How do you grip a protein surface that is greasy in one place and charged right beside it? That is the problem posed by this site on a response regulator transcription factor from an unclassified Polynucleobacter. A helix rich in valine, alanine and leucine lies near a mix of acidic and basic side chains, and a binder has to suit both kinds of chemistry.

The target sequence: MLATETLKNKSVVYVIDNDQTIRESFSLLLGENGYAVSCHENAESFLSSLDATKQLSISCALLDVNLSNLSGIDLQRTLINKGINLPLAFVTGSSEVATAVAALKQGAFDYIQKPIQKDVLCNLVAEMLFKAHLDRQKFAEANAIKALFKTLTSREIQILELVVAGRSNKQIGLELNISIKTVEQHRSNIMEKLQVKRPSGLLHLVFKYQKSLPHNQTNYTP

The starting design, a 93-residue minibinder: DQSGVFRVLGLVRLLIFAKRNPNGTEEYYRWIADELERAYPAVEESITPEFLEYLIDLVDPEAESDIEIARRSFNRARRILREGRRRLRRRNQ

In silico complex, binder last:
């Protein structure tokens, strides 16, 4: 991976397991491989640490299912509900297929039964951190696009919707009861505000914007 | 997209996990196989031949399972992956 060593220097691997031996073993192994590790014995400690950092680092998490108080699956739900897009994998002694399916349905990166081999653990962490990097890039792009669309007036949004629907300037003018020249001015302003040079770029940007909006589908689609 | 490739790997691994843990039900096997069938087309142009061979190597031995529901589900997975390999080879000619 091109940026593997760079990602290690910018990253934190969270280990959440109530077994001190597991936390020490993973911390030693991952630390020996250049990863910064933050260990937590329960979900509360992890969540407090994550809030304090405000997720400035690229990060991933290794969770046990059987945690005190709040289970690993409940912790996963809590992260989703908080809008925290953190790659996480379960590394657990649990053999429950229903739990593994539920974890992957909710978007877990992987679900692995203990014991886990050293090379498997290091590869898993590297893959999760790479995904976290990609997700951060997508999030930044989505936010930049949203910021551009927030500069549009209500009238500009109306015109944009009609343009995307394939209406001509004449049709837009008739529908909104404004002149063709006024439509042309609004379209020019829209293109300037959205930083688009060609009309085809406008449709592409609208598609990206629509993709960035919340939706109520399952979390299995890329 | 690499995110989708990781999901396909996760689904294959989940089939293997289900086989190794006898509390898996037909419903869970079916869901995993259905998800794999739905997810694979989205990543077909992103997946490398080497990674696809790796996935096939994970699945092929499991399709010989004595457990009927596991065998059926692994055969579905095997078919999806092998057909994908065939299409990939044709595209690279």
């Amino acid at each position: 991976m091109l940026a593997t060593e760079t990602l290690k220097n910018k990253s934190v691997v969270y280990v959440i397991d109530n077994d001190q031996t597991i936390r020490e073993s993973f911390s030693l192994l991952l630390g020996e491989n250049g990863y910064a590790v933050s260990c937590h014995e329960n979900a509360e400690s992890f969540l407090s640490s994550l809030d304090a950092t405000k997720q400035l680092s690229i990060s991933c998490a290794l969770l046990d299912v059987n945690l005190s108080n709040l289970s690993g699956i409940d912790l996963q739900r809590t992260l989703i509900n908080k809008g925290i897009n953190l790659p996480l994998a379960f590394v657990t002694g649990s053999s429950e297929v229903a739990t593994a399916v539920a974890a992957l349905k909710q978007g877990a990166f992987d679900y692995i039964q203990k014991p886990i081999q050293k090379d498997v653990l290091c590869n898993l962490v590297a893959e999760m951190l790479f995904k976290a990097h990609l997700d951060r890039q997508k999030f930044a792009e989505a936010n930049a696009i949203k910021a551009l669309f927030k500069t549009l007036t209500s009238r500009e949004i109306q015109i944009l919707e009609l343009v995307v629907a394939g209406r001509s300037n004449k049709q837009i003018g008739l529908e909104l009861n404004i002149s063709i020249k006024t439509v042309e001015q609004h379209r020019s302003n829209i293109m300037e505000k959205l930083q688009v040079k060609r009309p085809s770029g406008l449709l592409h940007l609208v598609f990206k914007y629509q993709k960035s909006l919340p939706h109520n589908q399952t979390n299995y689609t890329p | 997209d690499q995110s989708g490739v990781f999901r396909v790997l996760g689904l294959v691994r989940l089939l293997i996990f289900a086989k190794r843990n006898p509390n898996g039900t037909e419903e869970y096997y079916r869901w995993i196989a259905d998800e794999l069938e739905r997810a694979y087309p989205a990543v077909e142009e992103s997946i490398t031949p080497e990674f696809l061979e790796y996935l096939i190597d994970l699945v092929d031995p499991e399709a010989e399972s004595d457990i009927e529901i596991a065998r059926r589900s692994f055969n579905r997975a095997r078919r999806i992956l092998r057909e994908g390999r065939r299409r990939l080879r044709r595209r690279n000619q």

Every structure and binding outcome here is computed, not measured. Each trial makes a mutation in the binder and compares it with the parent, meaning the best design so far.

Trial 1: what does N21K do in the loop after the binder's first helix?

Result: predicted affinity falls. In the parent, Asn21 rests against target Ser95, but with lysine the binder cannot be placed reliably. A longer, charged side chain may be a poor fit beside this target loop. Asn21 stays.

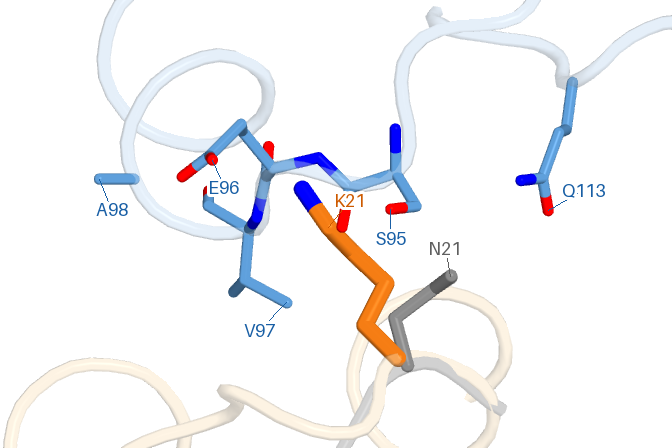
N21K laid onto the parent's pose, with the old side chain gray, the new one orange, and target residues including Ser95, Glu96 and Gln113 blue. Here and below, any dashes link polar atoms that lie close in one sampled model; the description keeps to bonds found in a majority of the models.

Trial 2: how does L14F, in the first helix, fare?

Result: the mutation is predicted to be deleterious. Binder Leu14 nestles against Ala100, Val101 and Leu104 on the target's hydrophobic helix. Phenylalanine is also greasy, but it yields no dependable model of the complex, perhaps because its rigid ring is too bulky here. The parent is kept.

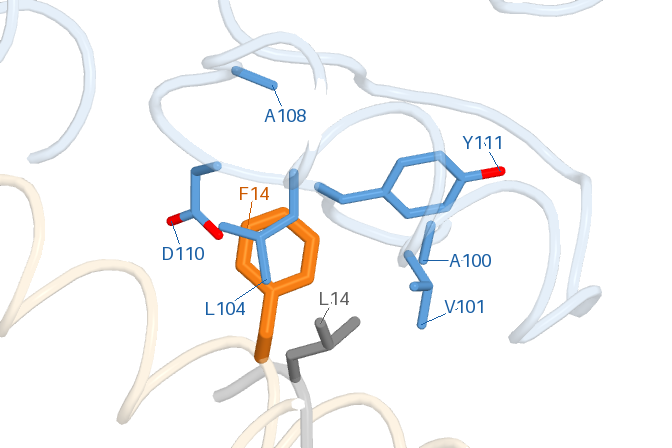
L14F, with target residues including Ala100, Val101 and Leu104.

Trial 3: what about L14I at the same position?

Result: predicted affinity decreases, and leucine stays. The binding arrangement becomes uncertain, so we cannot say whether isoleucine reaches the same patch. It matches leucine in size but branches closer to the backbone, which suggests that shape matters as well as bulk.

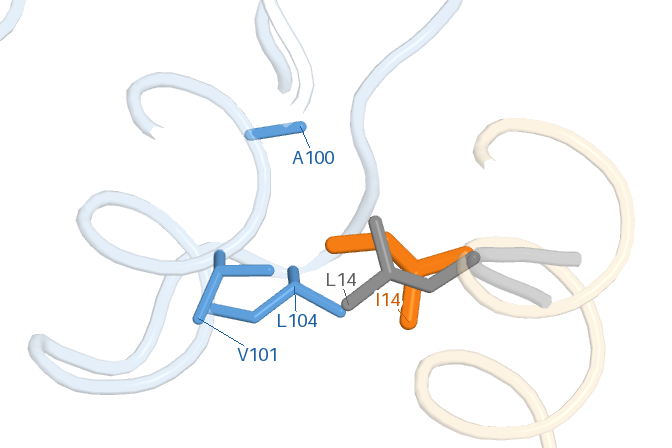
L14I beside target Ala100, Val101 and Leu104.

Trial 4: what happens with F17E, a turn further along the helix?

Result: predicted affinity falls. The ring of binder Phe17 spreads across target Ser95, Val97, Ala100, Tyr111 and Gln113, whereas the glutamate variant has no clear docking position. Replacing a broad nonpolar surface with a charge that prefers water is the likely cost. The mutation is dropped.

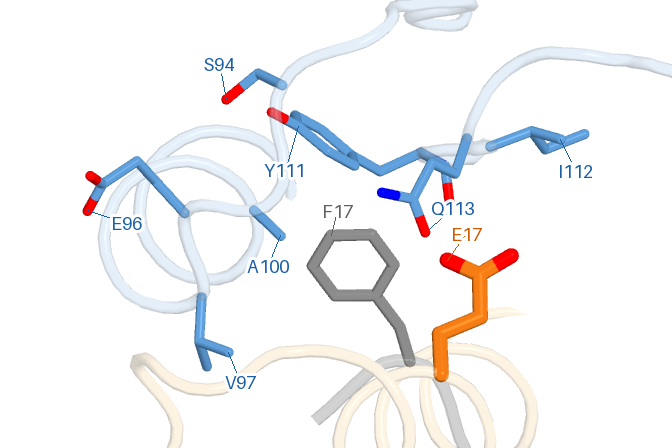
F17E laid onto the parent's pose, near target Val97, Ala100, Tyr111 and Gln113.

Trial 5: what is the effect of E35L, in the second helix?

Result: it is predicted to be deleterious. Binder Glu35 has no lasting contact with the target, yet putting leucine there leaves the complex poorly defined. The contacts do not explain this outcome. Glu35 is retained.

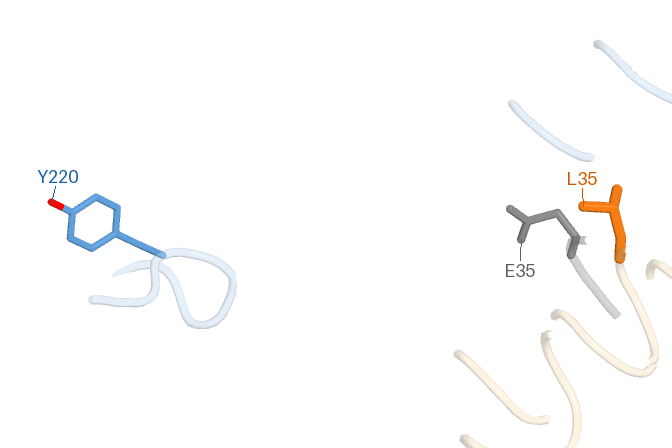
E35L, shown with target Tyr220.

Trial 6: how does the first helix take to F17L?

Result: predicted affinity decreases. Leucine preserves the hydrophobic character of binder Phe17, but no trustworthy placement emerges. Taken with F17E, this suggests that the surface around target Val97 and Tyr111 favors the reach and flatness of a ring. The starting design remains the parent.

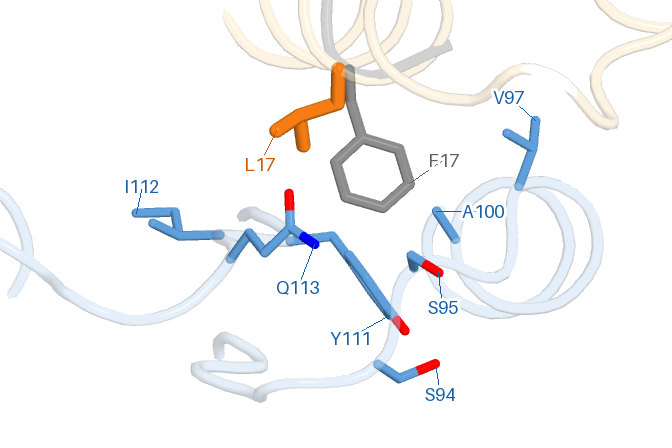
F17L laid onto the parent's pose, near target Ser95, Val97, Ala100 and Tyr111.

Trial 7: what does S3D do near the start of the first helix?

Result: predicted affinity rises sharply. Binder Ser3 only grazes target Lys131, while Asp3 forms salt bridges with both Lys131 and Lys138. Other contacts appear too: binder Gln2 meets target Leu134, binder Phe6 leans on target Lys131, and binder Arg13 pairs with target Glu127.

The new carboxylate also sits close to a like charge, target Asp135, but attraction to the lysines appears to outweigh that repulsion. Anchoring the end of the helix may be what helps the other side chains settle. S3D is carried forward in the new parent.

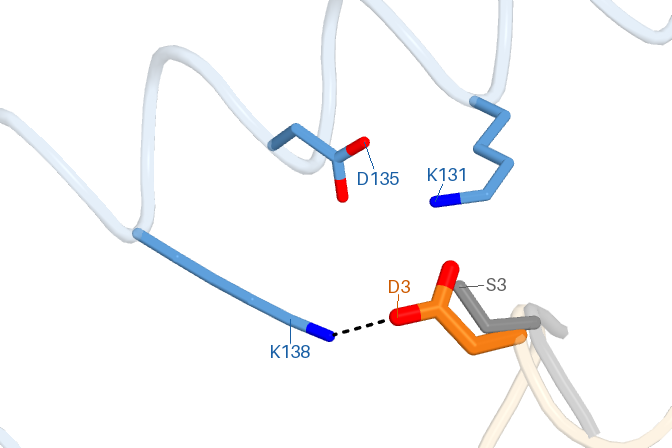
S3D with target Lys131, Asp135 and Lys138.

Trial 8: what comes of F6L, one helical turn away?

Result: predicted affinity falls steeply. The parent's Phe6 lies against target Phe109, Phe130 and Lys131, and with leucine there is no reliable picture of the complex. Aromatic rings and the hydrocarbon stem of a lysine make good partners for phenylalanine, and a smaller side chain probably cannot span them. Phe6 stays.

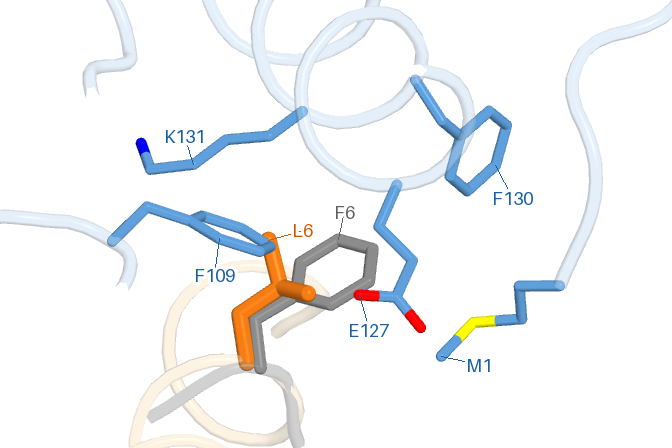
F6L laid onto the parent's pose, near target Phe109, Glu127, Phe130 and Lys131.

Trial 9: how does the loop respond to N21S?

Result: this mutation is predicted to be strongly deleterious. Where binder Asn21 touches target Ser95 in the parent, the serine variant leaves the whole placement in doubt. Since both a longer and a shorter side chain lose ground, asparagine's particular length and amide group may be what suits this spot. The parent is unchanged.

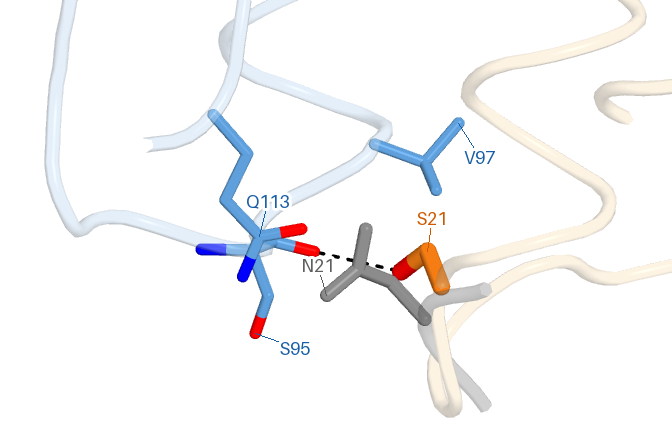
N21S with target Ser95, Val97 and Gln113.

Trial 10: what does R13K do in the middle of the first helix?

Result: there is a large decrease in predicted affinity. Binder Arg13 forms salts bridges with target Asp110 and Glu127, but lysine keeps only the link to Asp110. A hydrogen bond from binder Arg7 to the backbone of target Leu104 also disappears. The charge is the same, so arginine's advantage probably lies in its broad guanidinium group, which can engage both acids at once. Arginine is kept.

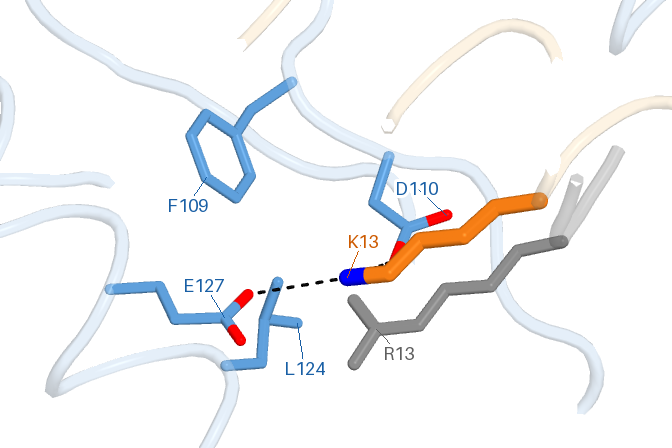
R13K with target Phe109, Asp110, Leu124 and Glu127.

Trial 11: how does Y28L, in the second helix, turn out?

Result: predicted affinity falls by a wide margin. Binder Tyr28 covers target Val97, Ala98 and Val101. Leucine looks like a natural partner for these nonpolar residues, yet the variant cannot be docked with any certainty, and the contacts offer no clear reason. It is set aside.

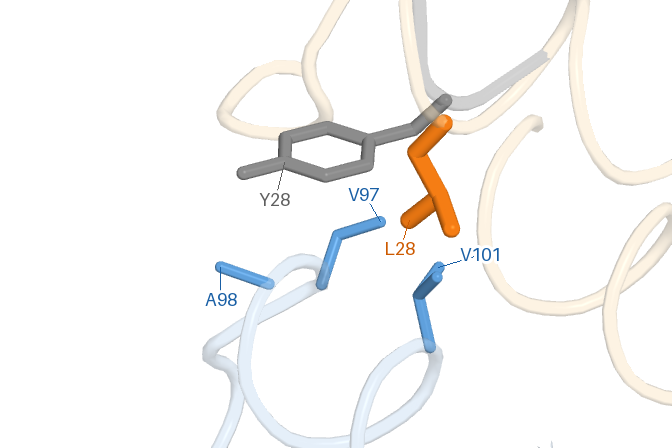
Y28L laid onto the parent's pose, beside target Val97, Ala98 and Val101.

Trial 12: what about Y28D at the same position?

Result: the mutation is predicted to be beneficial. Binder Asp28 touches target Val97, Ala98 and Val101 just as tyrosine does, with no new salt bridge, so the contacts do not account for the gain. One possibility is that this position is partly exposed to water and suits a polar group, which tyrosine and aspartate have and leucine lacks. Y28D joins S3D in the parent.

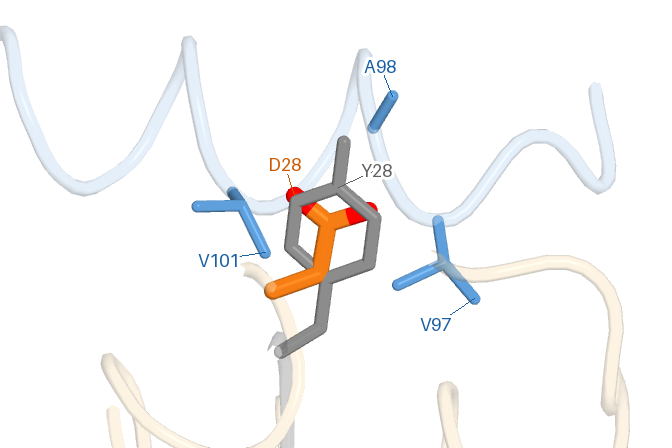
Y28D beside target Val97, Ala98 and Val101.

Trial 13: what follows from A18T, late in the first helix?

Result: predicted affinity decreases. Threonine keeps alanine's contact with target Val97, but there are losses elsewhere. Target Gln113 loses both its contact with binder Phe17 and its hydrogen bond with binder Asn21, and binder Trp31 parts from target Leu104. The larger, branched side chain may nudge the surfaces out of register. Ala18 stays.

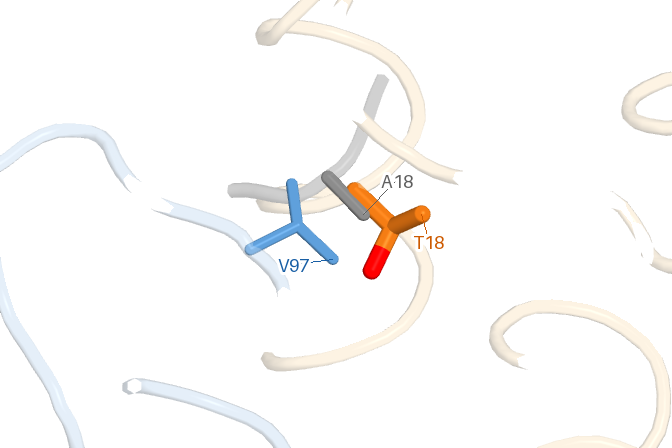
A18T next to target Val97.

Trial 14: what does D60E do in a later loop of the binder?

Result: it is predicted to be neutral. Neither acid makes a sustained contact with the target, which fits the lack of effect. Binder Arg13 loses some close packing against target Asp110, with no evident cost. The parent keeps Asp60.

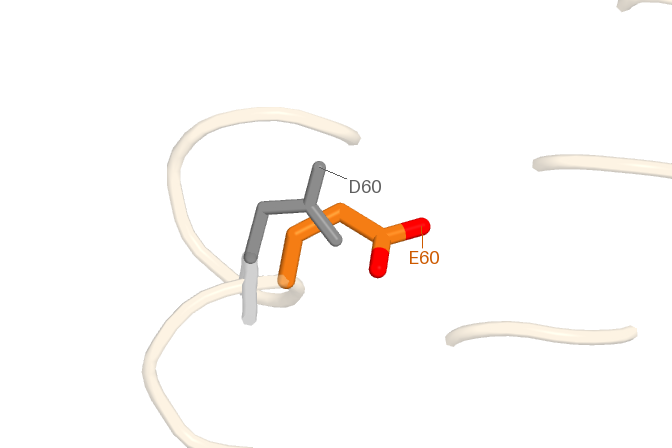
D60E, with no target residue near enough to be drawn.

Trial 15: how does L14F fare in a parent carrying S3D and Y28D?

Result: predicted affinity falls sharply. This time the complex can be modelled, and binder Phe14 touches target Ala100, Val101 and Leu104, as leucine does. However, binder Gln2 loses contact with target Phe130, and binder Arg13 no longer fits snugly against target Asp110. The ring may make room for itself by shifting the rest of the helix. Leu14 is retained.

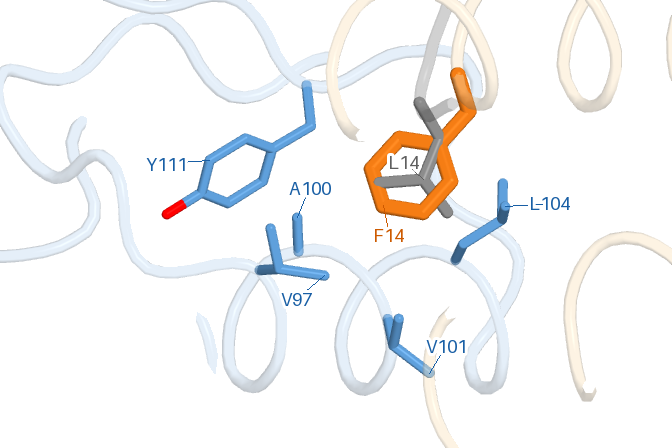
L14F with target Val97, Ala100, Val101, Leu104 and Tyr111.

The best design overall comes from trial 12. It carries S3D and Y28D, has a confidently modelled interface, and shows a large increase in predicted affinity over the start.

Its sequence: DQDGVFRVLGLVRLLIFAKRNPNGTEEDYRWIADELERAYPAVEESITPEFLEYLIDLVDPEAESDIEIARRSFNRARRILREGRRRLRRRNQ

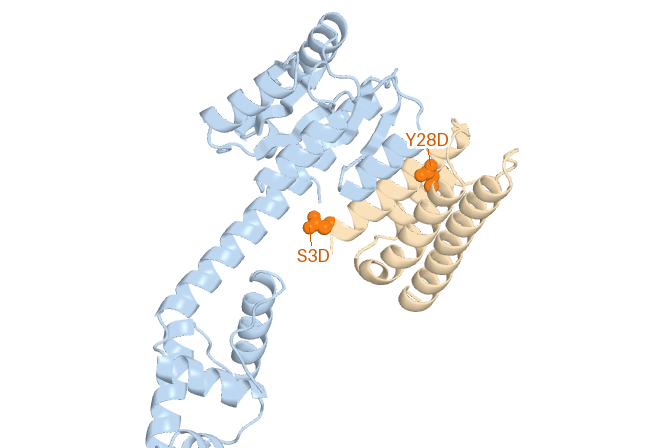
The whole final complex, with the target pale blue, the binder pale orange, and the mutated side chains Asp3 and Asp28 as orange spheres.

So what does this target want from a binder? The predictions favor a first helix with closely fitted nonpolar side chains: an aromatic ring at position 6 against target Phe109 and Phe130, leucine at 14 against target Ala100, Val101 and Leu104, another ring at 17 reaching target Tyr111, and a small alanine at 18. Alongside these they favor complementary charges, with aspartate at 3 for target Lys131 and Lys138, and arginine at 13 for target Asp110 and Glu127.

Beyond that helix, they favor asparagine at binder position 21, by target Ser95 and Gln113, and aspartate at 28, over target Val97, Ala98 and Val101. Binder Asn23 and Trp31 also make contacts in the model, though no trial tests them.

The predictions argue against shrinking either ring, putting an acid at 17, adding bulk at 14 or 18, replacing Asn21 with lysine or serine, and placing leucine at 28 or 35. Even swaps that look conservative, such as L14I and R13K, lower predicted affinity, so matching this surface appears to depend on side-chain shape as well as on charge and greasiness.